# Minibinder variants against transcription elongation factor 1 homolog

The target was transcription elongation factor 1 homolog from Basidiomycota.

Target sequence: MGKRKKSTRTPGAGRKKMPPLDTVFTCLFCHHERAVSCKIDDKARIGYLSCKICGQNFSADTDTLSQPIDVYSQWIDACEDVADNY

Starting binder sequence: SAMMSIMKIKVARREFKRRMERVAKKEKSEDAVVRVVRDFMRALMNDSDLRPFARILLRVEQRSAMRILRDNPDLQDAAESAFADAVERVDAAQ

Backbone model:
């Protein structure tokens, strides 16, 4: 049954949908692909990253809108704040 | 090295945000949005220290772009389309 109405405007015209957000990532330190996984504890509002290859890990505060990729972004930012304690 | 890649990642992200902020405030052009995204993709793919991170950085900065363009829905739509195209091109090249 061809009941689909010809729309004068396609929803999302001029817009291309992104694929689903990644849940595994390339490690910032060892560069292995799909080596870093993220877990977000919604109750504690903490996101955790860990690399299954080199063992690097990271945690940061999250909010209700945070996705794994946002924790990864926080990881990048945290590397910028290397203390001058050697 | 890891520190070289991280430094280059931060530089590339900072430049992207600077250009997109200028588009949001001054140019307000869909073509400018597309150009900024494309230039970012090319910068990532043309540097061997950045290339392994190209897909993930496009996804990271897509979220930044939505925030930067929050007051410009048409520009947000253009950015979404440009990032989707960029990710597709990166995936095809890798």
């Amino acid at each position: 049954m061809g009941k689909r109405k010809k729309s004068t405007r396609t929803p999302g015209a001029g817009r291309k949908k992104m694929p689903p957000l990644d849940t595994v990532f390339t490690c910032l330190f060892c560069h292995h692909e799909r080596a870093v996984s993220c877990k977000i504890d919604d109750k504690a509002r903490i996101g955790y990253l860990s690399c299954k290859i080199c063992g690097q890990n990271f945690s940061a505060d999250t909010d209700t809108l945070s996705q794994p990729i946002d924790v990864y972004s926080q990881w990048i930012d945290a590397c910028e704040d290397v203390a001058d304690n050697y | 090295s890891a520190m070289m890649s991280i430094m280059k990642i931060k530089v590339a992200r900072r430049e992207f945000k600077r250009r997109m902020e200028r588009v949001a405030k001054k140019e307000k052009s869909e073509d400018a949005v597309v150009r900024v995204v494309r230039d970012f993709m090319r910068a990532l793919m043309n540097d061997s220290d950045l290339r392994p991170f190209a897909r993930i950085l496009l996804r990271v900065e897509q979220r930044s772009a939505m925030r930067i363009l929050r007051d410009n829905p048409d520009l947000q739509d253009a950015a979404e389309s440009a990032f989707a195209d960029a990710v597709e091109r990166v995936d095809a090249a890798q």

All structures and binding changes described here were predicted by a computational model, not observed in experiments.

## Round 1: arginine 13 to tyrosine, proline 52 to histidine

These binder mutations were predicted to underperform the parent sequence, meaning the best design so far. On binder helix 1, Arg13 had formed a salt bridge with target Asp77, hydrogen-bonded to target Ser73 and leaned on target Ile76. Tyrosine kept only the packing. His52 gained a hydrogen bond to target Glu33, apparently too little compensation.

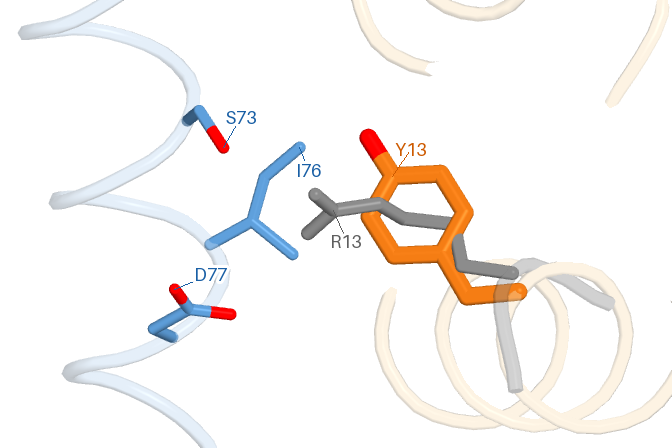
Arginine 13 to tyrosine, with the old side chain gray, the new one orange, and target Ser73, Ile76 and Asp77 blue. Here and below, any dashes link polar atoms that lie close in one sampled model; a bond that most other predictions lack is treated as absent in the text.

## Round 2: valine 60 to alanine, serine 64 to arginine

In predicted binding, this variant was improved, and it became the parent sequence. On binder helix 3, Ala60 sat against target Ile69 as valine had, while position 64 had no stable partner before or after. Binder Ile56 shifted some packing from target Ile69 to Thr26, but the contacts did not clearly explain the gain.

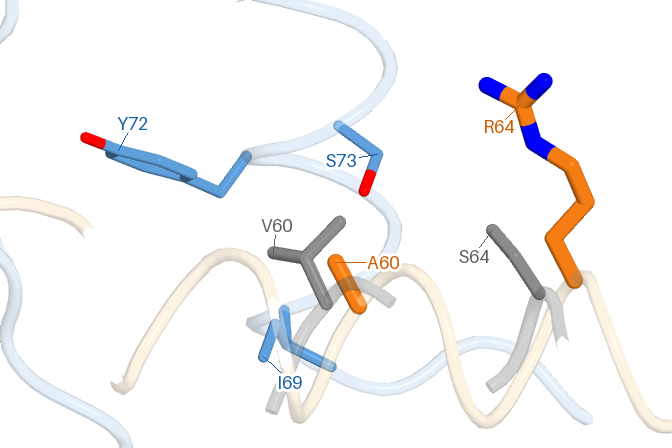
Valine 60 to alanine and serine 64 to arginine, with target Ile69, Tyr72 and Ser73.

## Round 3: alanine 2 to phenylalanine, arginine 13 to tyrosine

The model suggested that this pair severely hindered recognition of the target, and it was dropped. Binder Phe2 kept alanine's contact with target Phe29 and also reached target Leu28 and Cys79. Tyr13, however, again forfeited the salt bridge to target Asp77, and the added hydrophobic packing seemed no substitute.

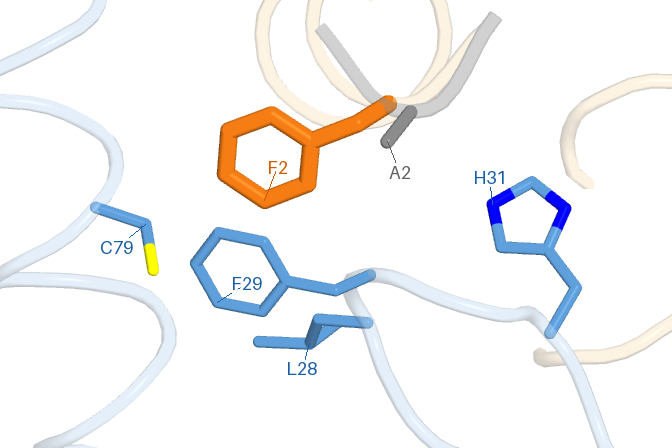
Alanine 2 to phenylalanine, with target Leu28, Phe29, His31 and Cys79.

## Round 4: arginine 14 to lysine, aspartate 74 to glutamate

Relative to the parent sequence, these mutations weakened the predicted interaction and were not kept. Both preserved charge, and neither position engaged the target consistently. Elsewhere, binder Ile6 left target Leu28 and binder Arg13 paired with target Glu80, leaving no obvious cause for the decline.

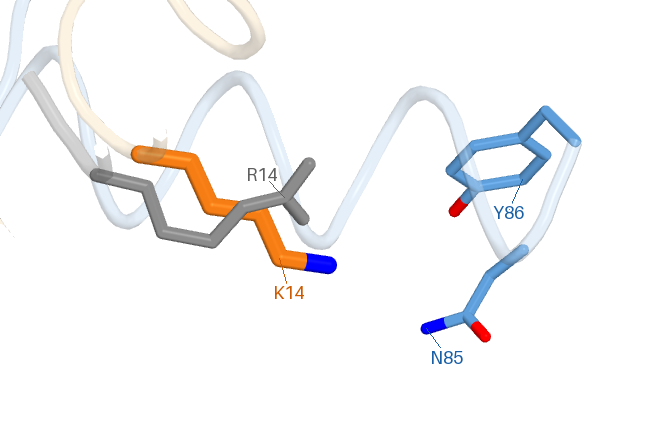
Arginine 14 to lysine, with target Asn85 and Tyr86.

## Round 5: alanine 2 to tyrosine, lysine 10 to tyrosine

With these mutations, computed affinity fell sharply, so the parent sequence stayed. Binder Lys10 had hydrogen-bonded to the target backbone at Asp77 and Cys79 and touched target Asp81; tyrosine merely rested on target Glu80. Binder Tyr2 reached only target Phe29, as alanine had. Either losing lysine's amino group or adding two bulky rings could have been responsible.

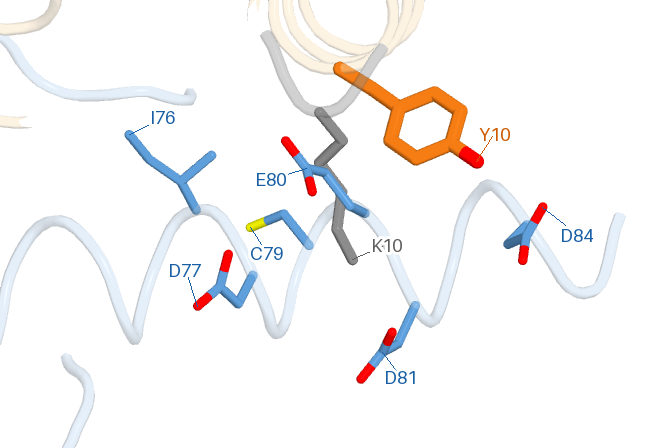
Lysine 10 to tyrosine, with target Asp77, Cys79, Glu80 and Asp81.

## Round 6: arginine 13 to lysine, arginine 63 to leucine

Carrying this pair, the binder was greatly impaired in predicted binding and was set aside. Its Arg63 had formed a salt bridge with target Asp70, lain against target Gln67 and hydrogen-bonded to the backbone of target Leu65. The model could not place the variant reliably, so the new contacts were unknown. Leucine cannot make those polar bonds, however, and the shorter Lys13 may have served target Asp77 less well.

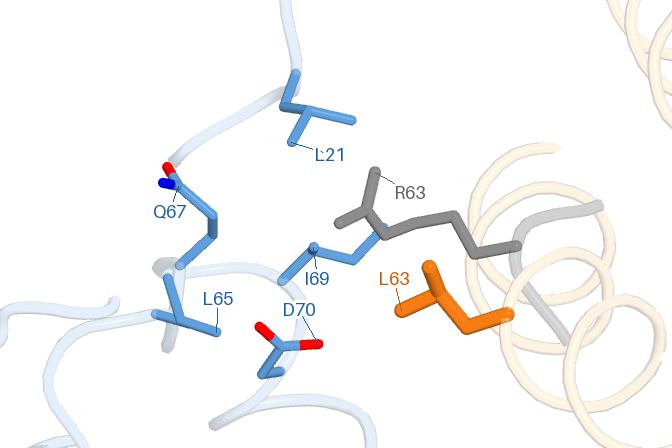
Arginine 63 to leucine, with target Leu65, Gln67 and Asp70.

## Round 7: arginine 63 to lysine, aspartate 74 to arginine

This set fell short of the parent sequence in the predictions and was discarded. Binder Lys63 retained the salt bridge to target Asp70 and hydrogen-bonded to target Gln67, but lost the backbone bond to target Leu65. Position 74 stayed out of contact. Charge alone may therefore have been insufficient at 63, where arginine's branched tip can serve several acceptors.

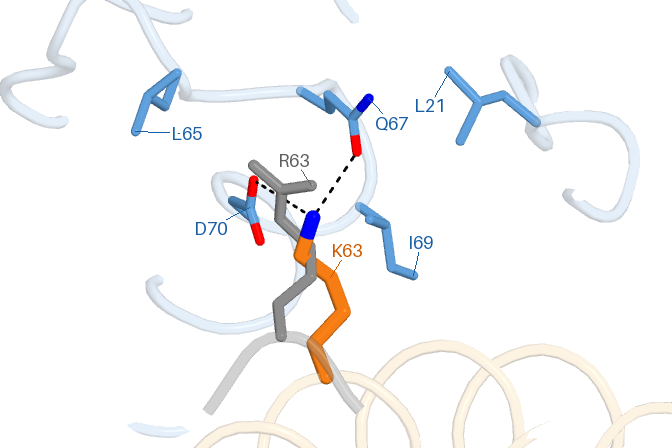
Arginine 63 to lysine, with target Leu65, Gln67 and Asp70.

## Round 8: serine 5 to threonine, arginine 59 to isoleucine

Modelled binding was essentially unchanged, and the parent sequence stood. Binder Thr5 settled against target His31, which serine had only grazed. Ile59 just brushed the target loop, where arginine had contacted the target's Met18, Leu21 and Pro19 backbone. Either those contacts mattered little or gains elsewhere offset them.

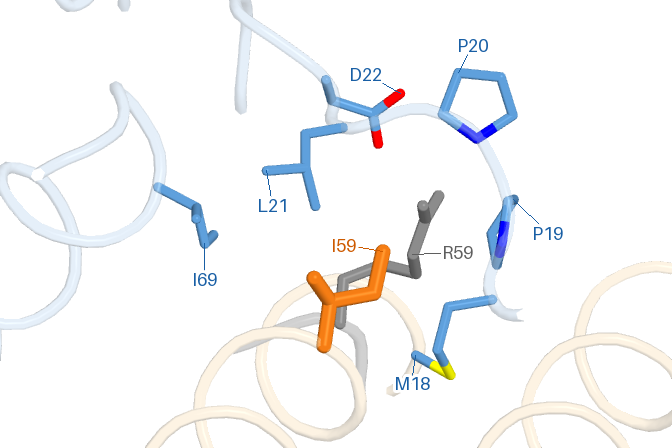
Arginine 59 to isoleucine, with target Met18, Pro19, Leu21 and Asp22.

## Round 9: serine 1 to histidine, arginine 55 to histidine

The model suggested little effect on recognition, and neither mutation was retained. Binder His1 found no lasting partner. His55 replaced a salt bridge to target Asp22 with a hydrogen bond, while binder Arg59 took over the charge pairing, which plausibly cushioned the change.

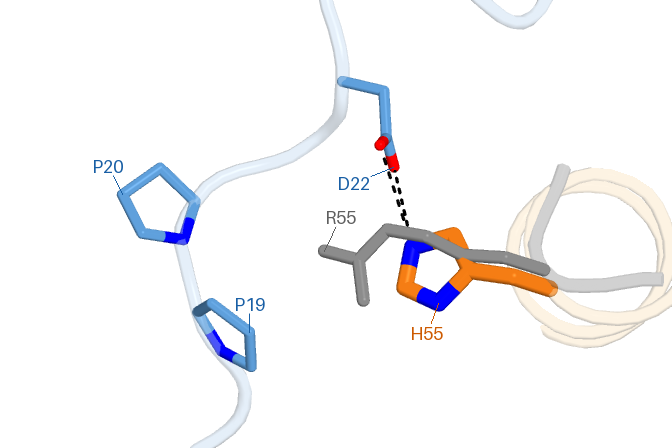
Arginine 55 to histidine, with target Pro19, Pro20 and Asp22.

## Round 10: arginine 55 to lysine, glutamate 80 to aspartate

Compared with the parent sequence, the predicted interaction was weaker, and the pair was dropped. Both mutations kept their charge but shortened the side chain, and both broke a salt bridge: binder position 55 lost target Asp22, and binder position 80 lost target Arg15. Reach probably mattered, though the two effects could not be separated.

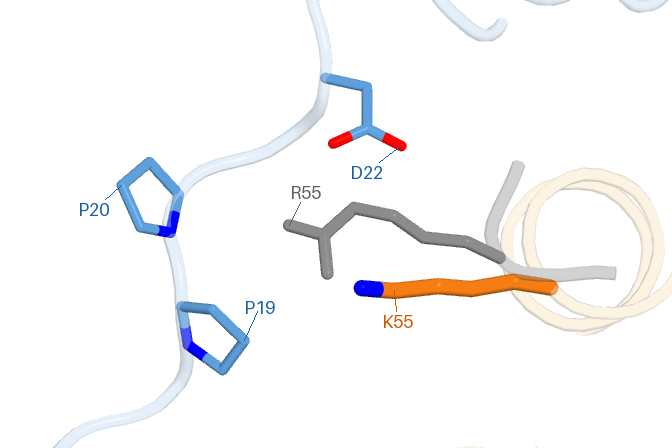
Arginine 55 to lysine, with target Pro19, Pro20 and Asp22.

## Round 11: arginine 55 to lysine, alanine 84 to glutamine

As a result of these mutations, predicted affinity decreased, leaving the parent sequence in place. Binder Lys55 again failed to hold target Asp22, and Gln84 gave up alanine's packing against target Met18. The repetition hinted that this aspartate needed a partner at position 55, which arginine and histidine had supplied.

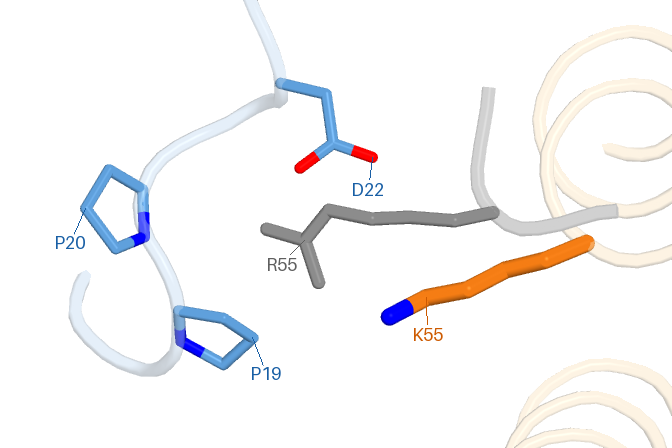
Arginine 55 to lysine, shown beside target Pro19, Pro20 and Asp22.

## Round 12: alanine 78 to valine, aspartate 85 to glutamate

With these helix 4 mutations, the binder was impaired in computed binding and went no further. Neither position held a persistent target contact before or after. Binder Met3 gained packing against target Ala83, which did not account for the result.

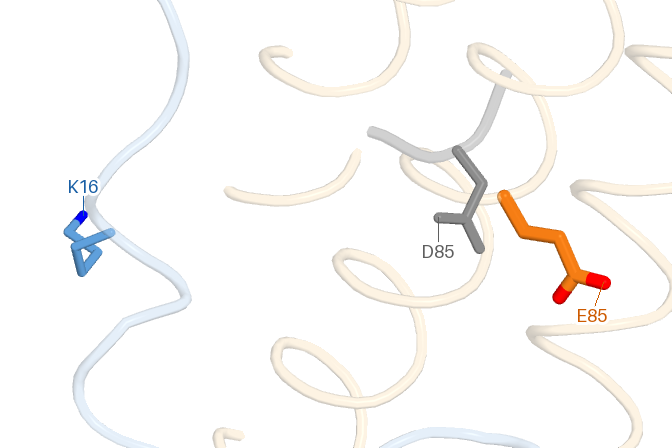
Aspartate 85 to glutamate, with target Lys16.

## Round 13: phenylalanine 53 to asparagine, arginine 63 to glutamate

This combination was predicted to underperform the parent sequence by a wide margin and was rejected. Binder Phe53 had covered target Thr26, Cys27, Leu28 and His31, a patch that a small polar asparagine would struggle to fill. Glu63 would put negative charge beside target Asp70. No dependable complex emerged, so both explanations remained inferences.

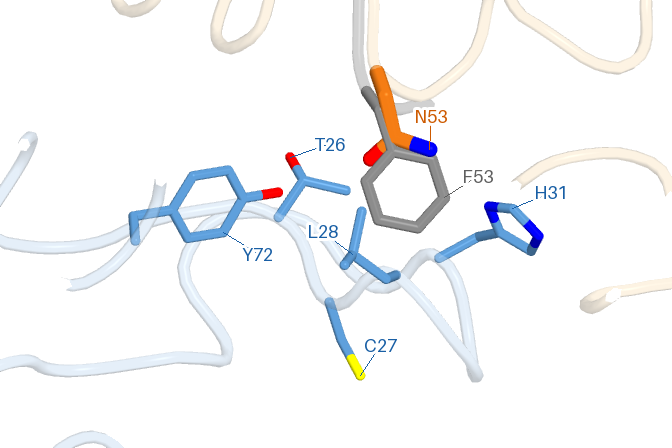
Phenylalanine 53 to asparagine, with target Thr26, Cys27, Leu28 and His31.

## Round 14: proline 52 to isoleucine, isoleucine 56 to asparagine

The model suggested that this pair enhanced recognition, and both mutations entered the parent sequence. Binder Pro52 had only skimmed target Thr26. Isoleucine, which unlike proline has a backbone NH, made a main-chain hydrogen bond to that threonine and packed against it and target His31.

Binder Asn56 preserved the packing against target Phe25 and Tyr72 while hydrogen-bonding to both the backbone and side chain of target Thr26. Satisfying this loop's polar groups probably drove the gain, although neither mutation was tested alone.

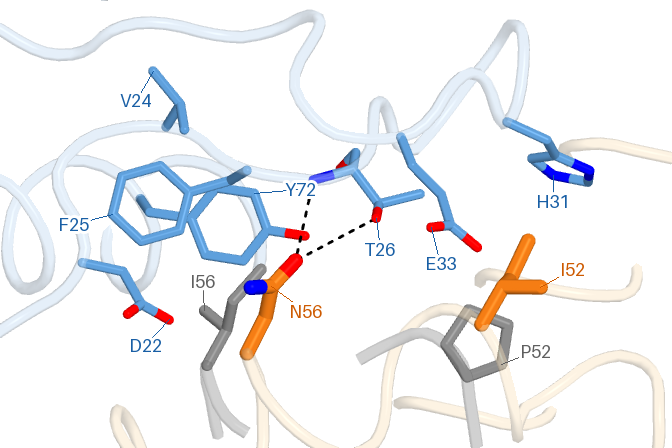
Proline 52 to isoleucine and isoleucine 56 to asparagine, with target Phe25, Thr26, His31 and Tyr72.

## Round 15: glutamine 62 to valine, arginine 64 to tyrosine

Against the new parent sequence, the modelled interaction was neither stronger nor weaker, and the pair was not adopted. Binder Arg64 had by now paired with target Asp77. Tyrosine lost that bridge, perhaps cheaply because binder Arg13 served the same aspartate. Neither glutamine nor valine at 62 engaged the target.

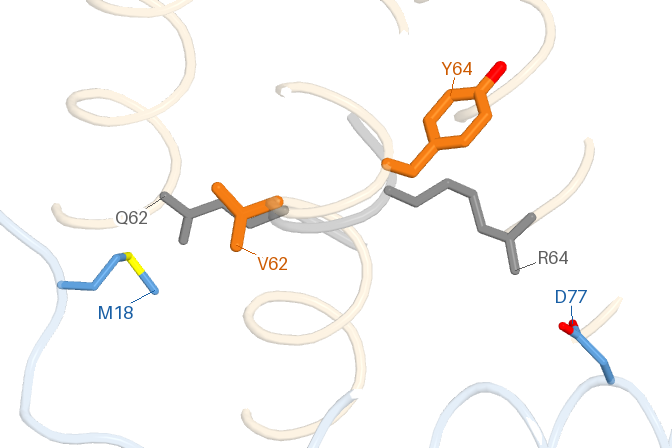
Glutamine 62 to valine and arginine 64 to tyrosine, with target Met18 and Asp77.

## Round 16: alanine 78 to arginine, glutamate 80 to aspartate

Predicted affinity held after these mutations, and the parent sequence was retained. Binder Glu80 had been paired with target Lys16, whereas aspartate only grazed target Arg15. Position 78 remained unengaged. That salt bridge thus looked dispensable, making binder Lys55 the likelier liability in round 10.

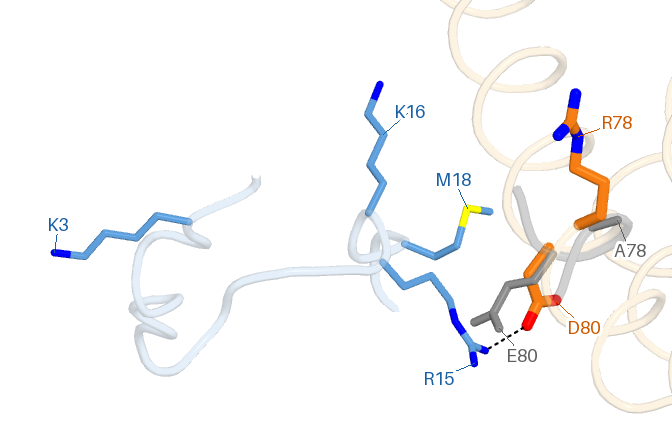
Alanine 78 to arginine and glutamate 80 to aspartate, with target Arg15, Lys16 and Met18.

## Round 17: arginine 13 to methionine, arginine 14 to alanine

Bearing these mutations, the binder was predicted to bind less well than the parent sequence and was dropped. Its Met13 still lay against target Ile76 but lost the salt bridges to target Asp77 and Glu80, while position 14 had no stable contact to lose. As with tyrosine, packing without charge appeared inadequate.

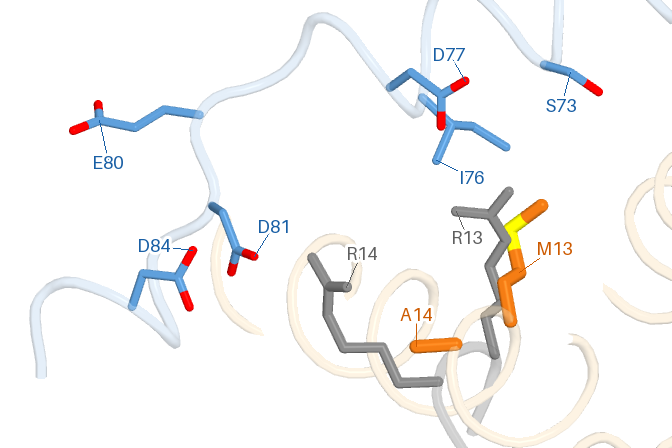
Arginine 13 to methionine and arginine 14 to alanine, with target Ile76, Asp77 and Glu80.

## Round 18: arginine 13 to alanine, arginine 55 to lysine

This set trailed the parent sequence in predicted binding and was not kept. Binder Ala13 gave up target Ile76, Asp77 and Glu80, and Lys55 scarcely reached target Asp22. Binder Ile9 picked up packing against target Ile76, but apparently could not offset salt bridges lost from two helices.

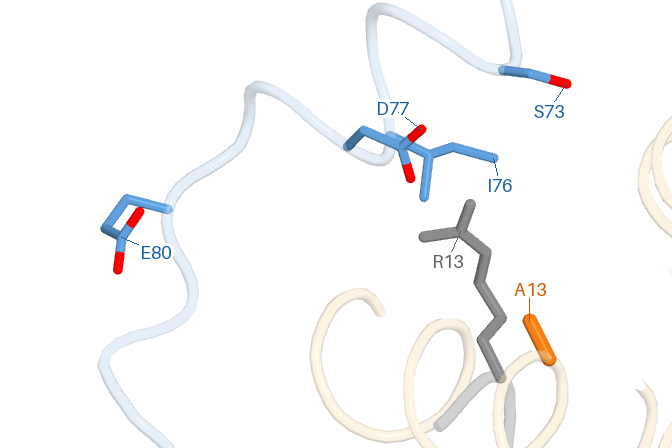
Arginine 13 to alanine, with target Ser73, Ile76, Asp77 and Glu80.

## Round 19: arginine 59 to glutamine, glutamine 62 to tyrosine

In modelled binding, this variant was improved, and both mutations were kept. Binder Gln59 surrendered arginine's salt bridge to target Asp22 and its backbone bonds to target Pro19 and Pro20. Instead it hydrogen-bonded to the backbone of that aspartate and nestled against target Leu21, Asp22 and Ile69.

Binder Tyr62 covered target Met18 and Leu21, a hydrophobic surface that neither glutamine nor valine had engaged from this position. The ring's reach plausibly helped, but its share could not be separated from that of Gln59.

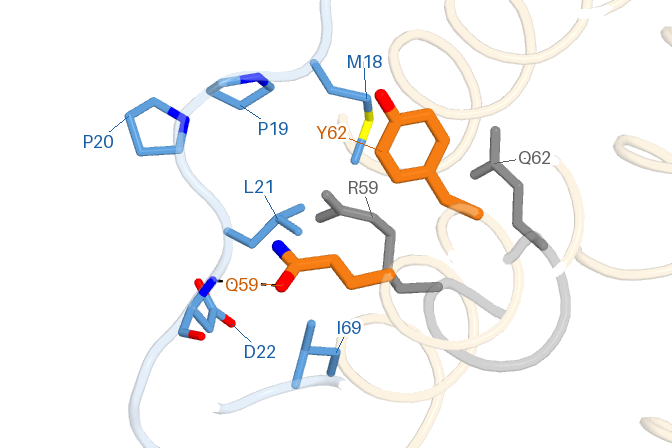
Arginine 59 to glutamine and glutamine 62 to tyrosine, with target Met18, Leu21, Asp22 and Ile69.

## The resulting design

The round 19 variant was the best overall, with predicted binding far better than the start. It carried proline 52 to isoleucine, isoleucine 56 to asparagine, arginine 59 to glutamine, valine 60 to alanine, glutamine 62 to tyrosine and serine 64 to arginine, all on helix 3.

Final binder sequence: SAMMSIMKIKVARREFKRRMERVAKKEKSEDAVVRVVRDFMRALMNDSDLRIFARNLLQAEYRRAMRILRDNPDLQDAAESAFADAVERVDAAQ

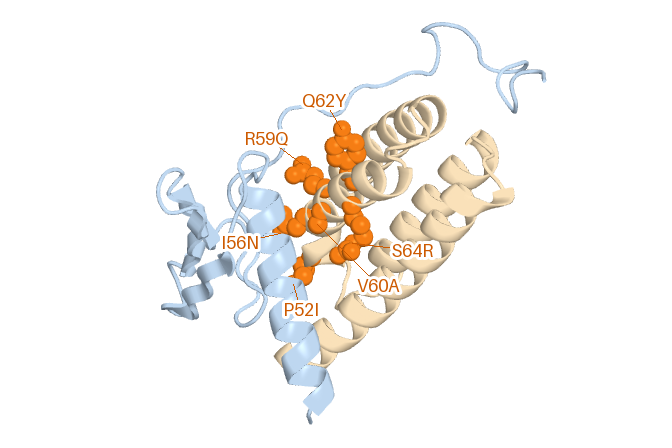
The final complex, with the target pale blue, the binder pale orange and side chains differing from the start as orange spheres.

## What the predictions favored

Along the target's acidic helix, the predictions favored arginine at binder position 13, facing target Asp77 and Glu80, and at 63, facing target Asp70. Every variant replacing either fared worse, even with lysine, although each carried a second mutation.

Around target Thr26, they favored packing combined with hydrogen bonding, from the binder's aromatic Phe53, aliphatic Ile52 and small polar Asn56. The target loop from Met18 to Asp22 was best served by binder Arg55, a neutral amide at 59 and an aromatic ring at 62; histidine was tolerated at 55 while Arg59 was present. Alanine sufficed at binder position 60, against target Ile69.

The predictions argued against lysine at binder position 55, removing or reversing the charge at 63, and removing it at 13. On less separable evidence, they also disfavored bulky rings at 2 and 10 and a small polar residue at 53.